Mutating a minibinder against a bacterial ferredoxin domain

The target was a (2Fe-2S) ferredoxin domain-containing protein from Bellilinea caldifistulae, and the binder was a helical miniprotein of 70 residues. Every structure and every effect on binding described here came from calculation, with nothing measured in the laboratory.

Target sequence: MDTPKTVLHVCMGSACHQAGVFEILPVLQSLIEEYGLQDRLELKGAFCLGTCARAIVLKFDEDSILDINRRNVREKFIREVLSKVGVAES

Starting binder sequence: SRLRAFLAELRARSPALGRRALRRIRRNVPSEEAADRFFDFLDRNGVIPELDSEAAIDEFVTVMIDYANQ

Co-folded model of the target and the binder:
Amino acid sequence: MDTPKTVLHVCMGSACHQAGVFEILPVLQSLIEEYGLQDRLELKGAFCLGTCARAIVLKFDEDSILDINRRNVREKFIREVLSKVGVAES
Amino acid sequence: SRLRAFLAELRARSPALGRRALRRIRRNVPSEEAADRFFDFLDRNGVIPELDSEAAIDEFVTVMIDYANQ
């Protein structure tokens, strides 16, 4: 059964840009490739998520994932995103 | 160029928006190549910018300028 791609929004507004989201984007792309999610998950850059006091911020399925940084992005991706999308294959 | 295609799309949506964006880019971006590097970065990382409002487009241009000047 075909499921439409799910969207992972990445805040790219000024606060997240200054917090280093451009260093995080390659890591997110690599995680999508590692777990084989290219056909099920799409990255969209959001530029109007508002002021992000908890930068860097992602949004997935109505939930915000806060305080993303280089050290925790993999763990938070697995816990908050992969668990809801599932693994395409091993 | 990717920048020129972007500006053409903006002008098609709203001539005032296109003129505003062009003015900001010409004043603040050191070269067309520097702006194109931002678009290339987005493509390489599979990121699709969500530009469905004038506010989002204005912020996108702000971020492009910041990227191009680093």

In the starting model, binder helix 3 lay against a target helix, with F38, F41 and N45 covering the patch formed by target F22, L25 and P26. The following binder loop ran along a target strand, where I48 and E50 made backbone hydrogen bonds with target L43 and G45. Binder P49, L51 and F60 gathered around target F47. On binder helix 4, E59 hydrogen-bonded to target S14, while V63, D66 and Y67 together covered target G13, H17 and F22. This design served as the current lead until a variant ranked above it.

Trial 1. N45H and I48Y were predicted to diminish binding greatly. Binder N45 had rested on target L25 and P26, and I48 had paired with the target strand. The variant could not be placed reliably, so its contacts were unknown. Either ring may have been awkward to fit where helix 3 gave way to the loop.

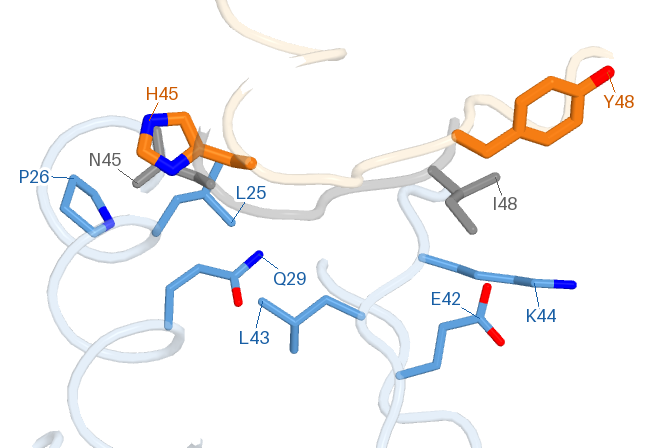
N45H and I48Y near target L25, P26, E42 and L43, with old side chains gray, new ones orange and target residues blue. Here and below, any dashes link polar atoms that lie close in one sampled model; the text counts only contacts that most of the models share.

Trial 2. With F41W and A55V, predicted affinity was much lower. Binder W41 covered target F22, L25 and P26 as phenylalanine had, while V55 on helix 4 only grazed target F47 and C48. Binder N45 lost contact with target L25, suggesting that the larger indole may have crowded its neighbor.

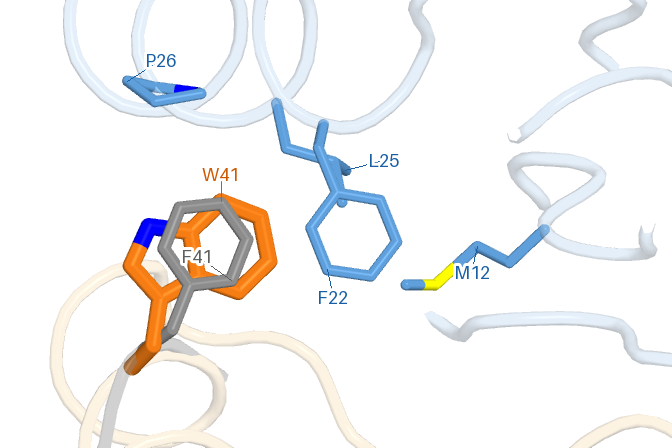
F41W beside target F22, L25 and P26.

Trial 3. The variant carrying R44K, E50N and E59Q was predicted to bind more weakly. Binder K44 lost arginine's faint contact with target Q29. N50 kept the backbone bond to target G45 but exchanged a hydrogen bond to target H9 for packing on target K44. Q59 still bonded to target S14 but left target G13, and binder F41 slipped off target P26. These small losses may have added up.

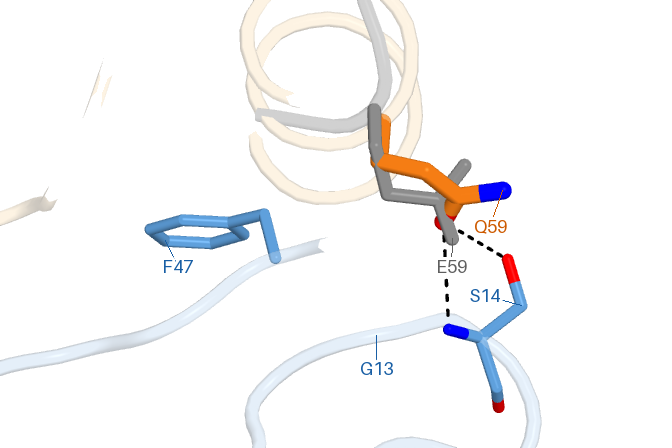
E59Q beside target G13, S14 and F47.

Trial 4. F38S, I48L and E50Y were predicted to destabilize the complex severely, and no dependable binding mode emerged. Serine removed the binder ring that had lain on target F22. The other mutations altered the strand-pairing loop, where leucine lacked the β-branching that favors an extended backbone. Either effect could have mattered.

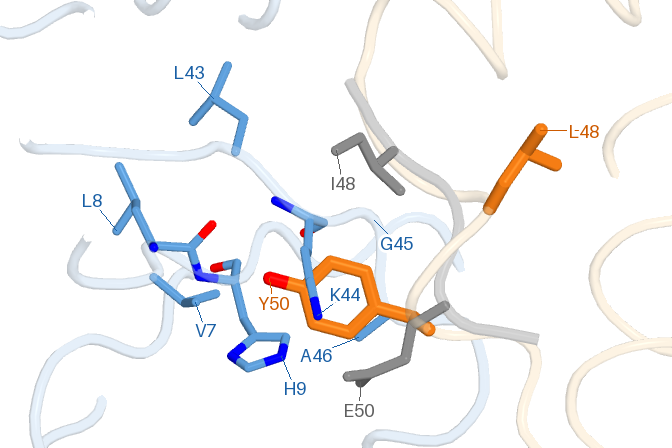
E50Y and I48L near target H9, L43, K44 and G45, with the variant laid onto the earlier design's pose.

Trial 5. Predicted affinity was far lower with F38K and N45W. Binder K38 did not replace phenylalanine's contact with target F22. W45 reached target L25, Q29 and L43 but left P26. Although binder V47 gained target M12, L42 lost it, and I48 lost both its packing on target E42 and its backbone bond to target L43. The new bulk apparently came at the expense of strand pairing.

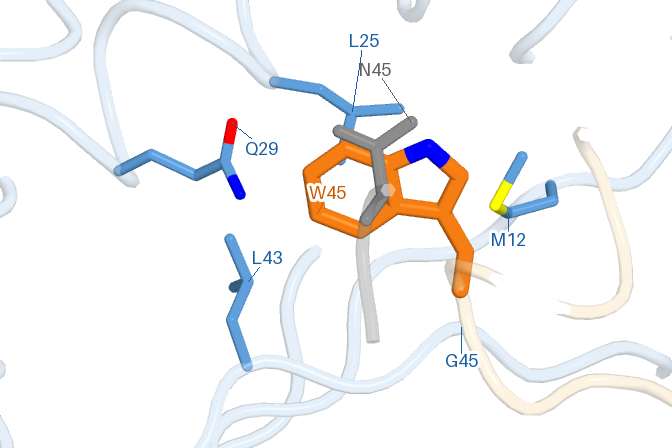
N45W beside target L25, Q29 and L43, with the old binder laid onto the new pose.

Trial 6. L42E together with F60I was predicted to diminish binding sharply, leaving the binder's position uncertain. Binder L42 had touched target M12, and F60 had lain against target F47. Placing a carboxylate beside methionine and removing an aromatic partner could each have weakened the nonpolar interface.

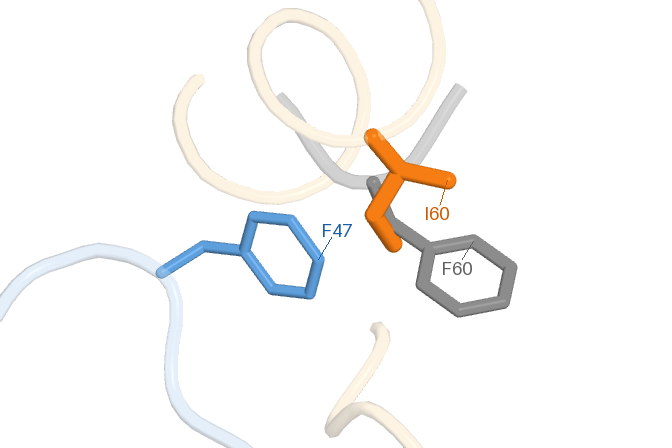
F60I beside target F47.

Trial 7. E9A, F41A and G46V were predicted to boost binding. Binder position 9, on helix 1, had no steady target contact in either form. A41 kept target F22 but gave up L25 and P26, while V46 packed against target Q29, which glycine had only brushed. Binder L42 gained target F22, and V63 moved from target F22 to H17. Removing the ring may have let the helix settle differently, though no mutation was tested alone. All three were carried forward in the current lead.

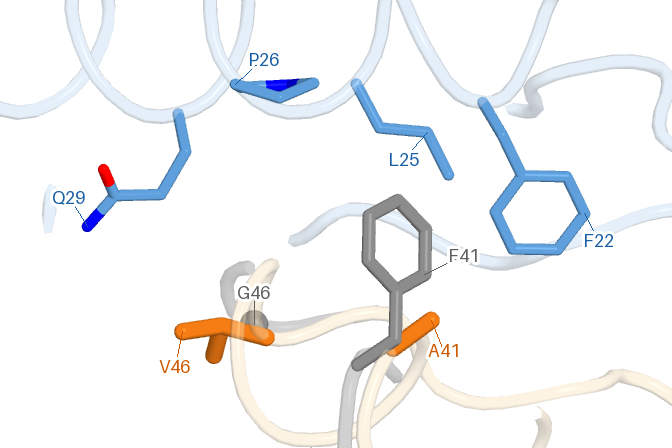
F41A and G46V beside target F22, L25, P26 and Q29.

Trial 8. A variant with F38I, E59H and Y67N was predicted to bind much more weakly, and its placement was unresolved. Binder F38 and Y67 had both contacted target F22, while E59 had bonded to the side chain and backbone of target S14. Aromatic packing and a polar anchor were thus probably disturbed together.

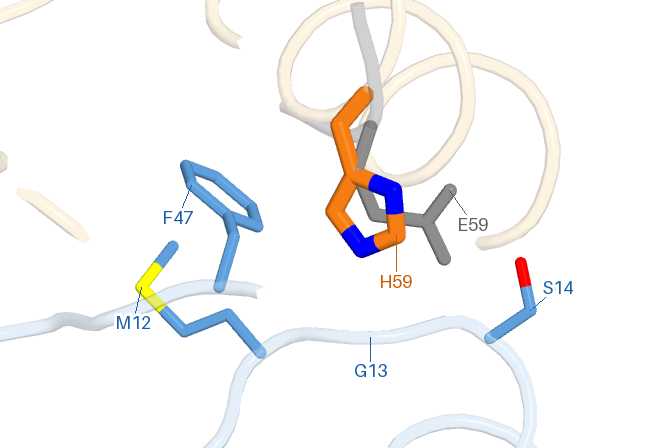
E59H near target G13, S14 and F47.

Trial 9. R27E, T62D and Y67F gave lower predicted affinity. Binder position 27 on helix 2 stayed clear of the target, D62 skimmed target S14 as threonine had, and F67 retained target F22. Binder V46 even gained a hydrogen bond to target Q29 through its backbone. The contacts did not explain the decline.

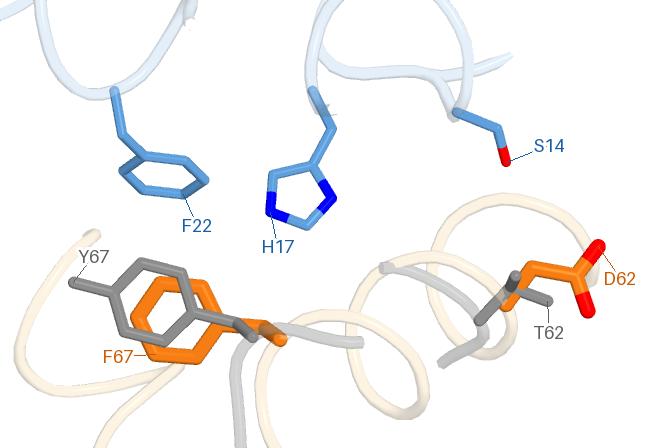
Y67F and T62D near target S14, H17 and F22.

Trial 10. V47Y and F60D were predicted to destabilize the complex greatly, and modelling gave no trustworthy arrangement. Binder V47 had nestled against target L25 and L43, where tyrosine may have been too large. Aspartate at binder position 60 offered a charge to target F47 in place of a hydrophobic ring.

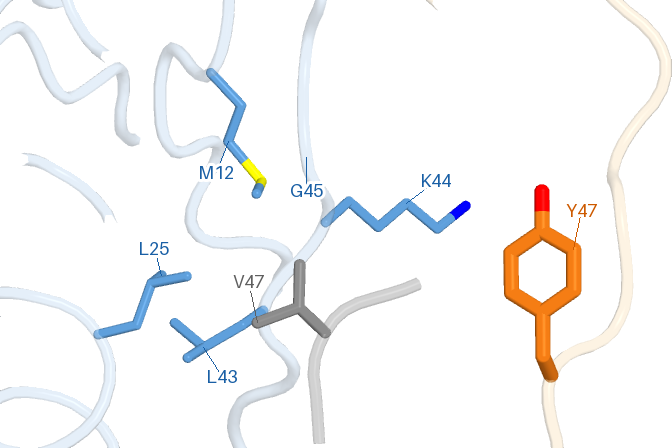
V47Y near target M12, L25 and L43, with the variant laid onto the earlier design's pose.

Trial 11. Combining L42D, F60M and Y67F was predicted to diminish binding substantially. No clear docking was found. Binder L42 had bridged target M12 and F22, a poor setting for a short acid. Methionine lacked the flat face that binder F60 had offered target F47, while F67 kept a ring but dropped the hydroxyl. As in trial 6, the effects at positions 42 and 60 could not be separated.

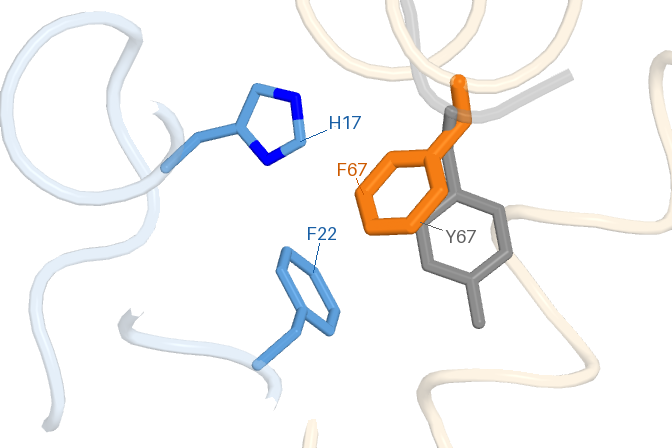
Y67F beside target H17 and F22.

Trial 12. With E50H and T62H, the binder was predicted to bind far more weakly. Its H50 preserved the backbone bond to target G45 but lost glutamate's packing and hydrogen bond with target H9. Binder H62 formed a hydrogen bond to target S14, which threonine had scarcely reached. This exchange did not readily account for so large a drop.

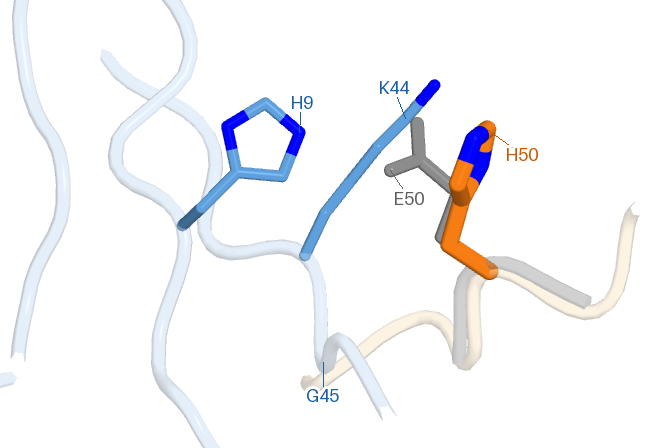
E50H beside target H9, K44 and G45.

Trial 13. F38Y and E50V were predicted to stabilize the complex. Binder Y38 kept a ring on target F22. V50 left target H9, packed on target K44 and retained the backbone bond to target G45, so the H9 bond appeared dispensable. Binder V46 gained a backbone hydrogen bond to target Q29 and V47 gained target M12 and K44, although V63 lost target F47. Valine's preference for extended backbones may have helped the loop. Both mutations joined the current lead.

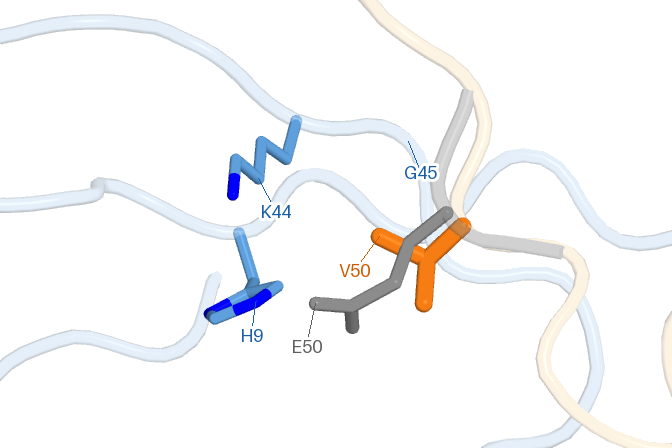
E50V beside target H9, K44 and G45.

Trial 14. A41G, L42G and I48V left predicted affinity much lower, with no well-defined complex. The glycines removed binder side chains that had contacted target F22 and M12, and probably loosened helix 3. Valine was a milder change to binder I48, which had paired with the target strand through its backbone.

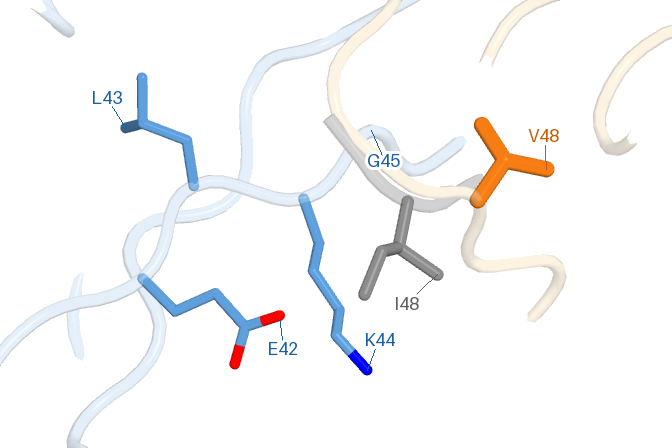
I48V beside target E42, L43, K44 and G45.

Trial 15. G18Y and V46G were predicted to diminish binding. Binder position 18 on helix 2 had no steady target contact before or after. G46 lost the backbone bond to target Q29, binder N45 left target P26, and binder L42 and V47 both left target M12. This suggested that valine had helped organize the start of the loop, although an indirect effect of Y18 remained possible.

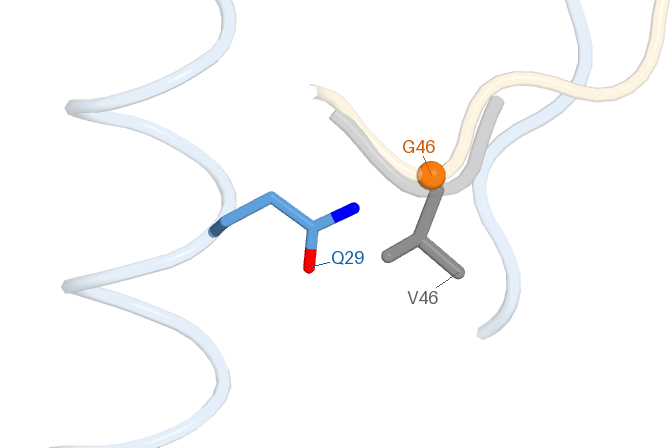
V46G beside target Q29.

Trial 16. Y38I, V50Q and A56L were predicted to destabilize the complex markedly, and the model settled on no reliable orientation. The binder lost its position 38 ring against target F22 and its valine against target K44. On helix 4, A56 had only grazed target F47 and C48, but leucine may have needed more room than was available.

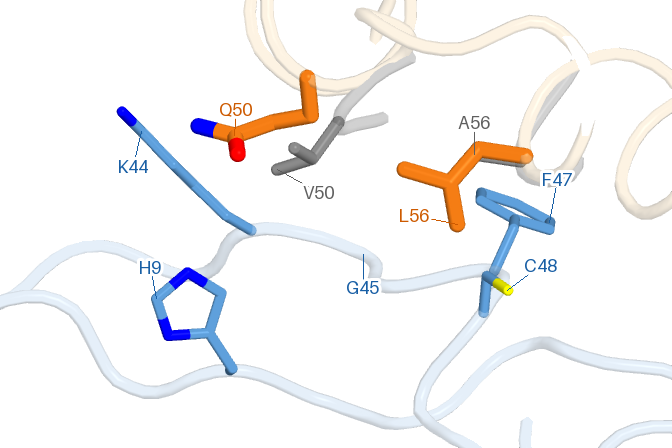
V50Q and A56L near target K44, G45, F47 and C48, with the variant laid onto the earlier design's pose.

Trial 17. Predicted affinity was far lower for L51R with Q70R, and the binding geometry was undetermined. In the current lead, binder L51 had only light contact with target F47, as did the terminal Q70 with target H17. Such faint contacts explained little, though leucine may have supported the binder's own loop.

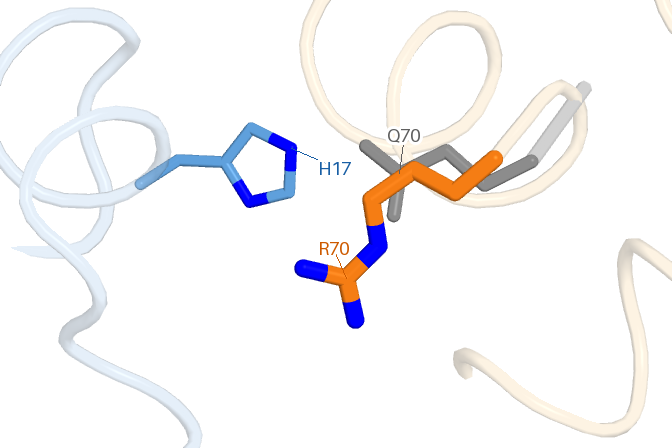
Q70R beside target H17.

Trial 18. The A41H and V50A variant was predicted to bind much more weakly. Binder H41 bonded to the backbone of target F22 and packed on target F22 and P26, but A50 lost steady target contact, including the backbone bond to G45. Binder V46 traded target Q29 for L43 and K44, and V47 traded target M12 and L25 for E42. The loop seemed to have slid along the strand, which either mutation could have caused.

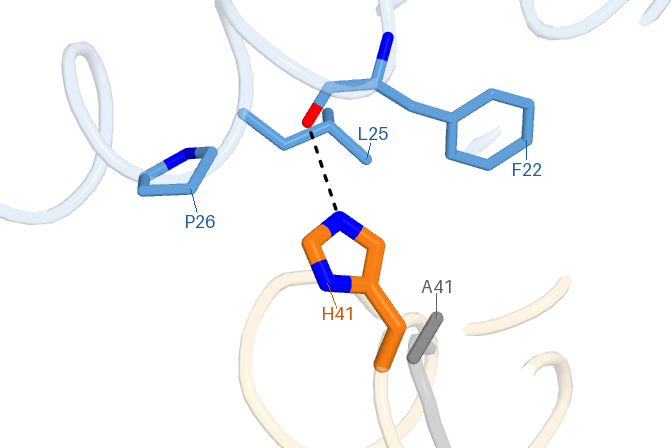
A41H beside target F22, L25 and P26.

Trial 19. N45A and V63I were predicted to diminish binding greatly. Binder A45 kept target L25 and the backbone bond to target Q29 but lost P26. I63 added target S14 and F47 to valine's contacts with G13 and H17, while binder D66 lost its hydrogen bond to target Q18. The larger side chain may have nudged helix 4 out of place.

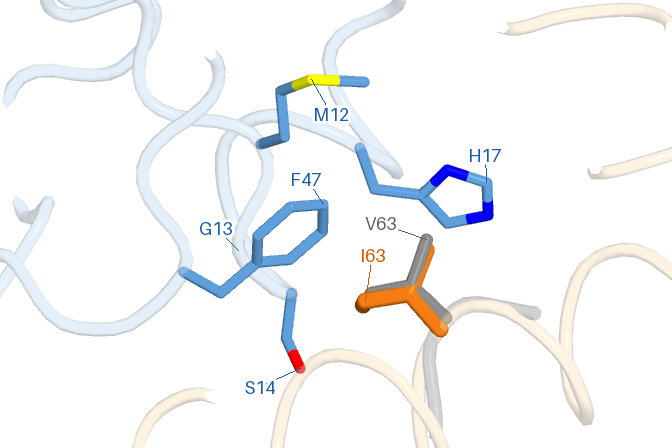
V63I beside target G13, S14, H17 and F47.

The best design was the lead from trial 13, carrying E9A, F38Y, F41A, G46V and E50V. Its modelled interface was confident, and its predicted affinity was much higher than that of the starting design.

Final binder sequence: SRLRAFLAALRARSPALGRRALRRIRRNVPSEEAADRYFDALDRNVVIPVLDSEAAIDEFVTVMIDYANQ

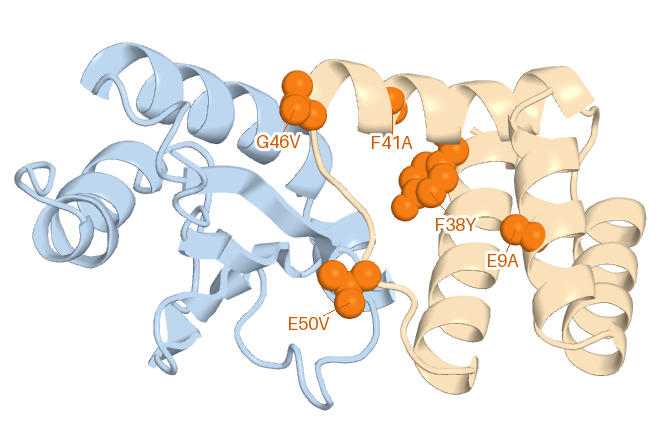
The whole final complex, with the target pale blue, the binder pale orange and side chains that differ from the start as orange spheres.

Because mutations always came in groups, the preferences at single positions remained inferences. Against target F22 and M12, the predictions favored an aromatic residue at binder position 38, a small alanine at 41, leucine at 42 and tyrosine at 67. Binder N45 suited target L25 and P26. Along the target strand they favored β-branched residues, with binder V46 beside target Q29, V47 against target M12, L25 and L43, and I48 and V50 making the backbone bonds. Binder P49 and F60 supplied nonpolar partners for target F47. On helix 4, E59 and D66 provided hydrogen bonds to target S14, H17 and Q18, with the compact V63 between them.

The predictions disfavored variants with charges at binder positions 42, 51 or 60, without a ring at 38, with glycines in helix 3, or with added bulk at 45, 47, 56 or 63. Overall, they favored a binder that kept its loop paired with the target strand over one that gained side-chain contacts at the cost of that pairing.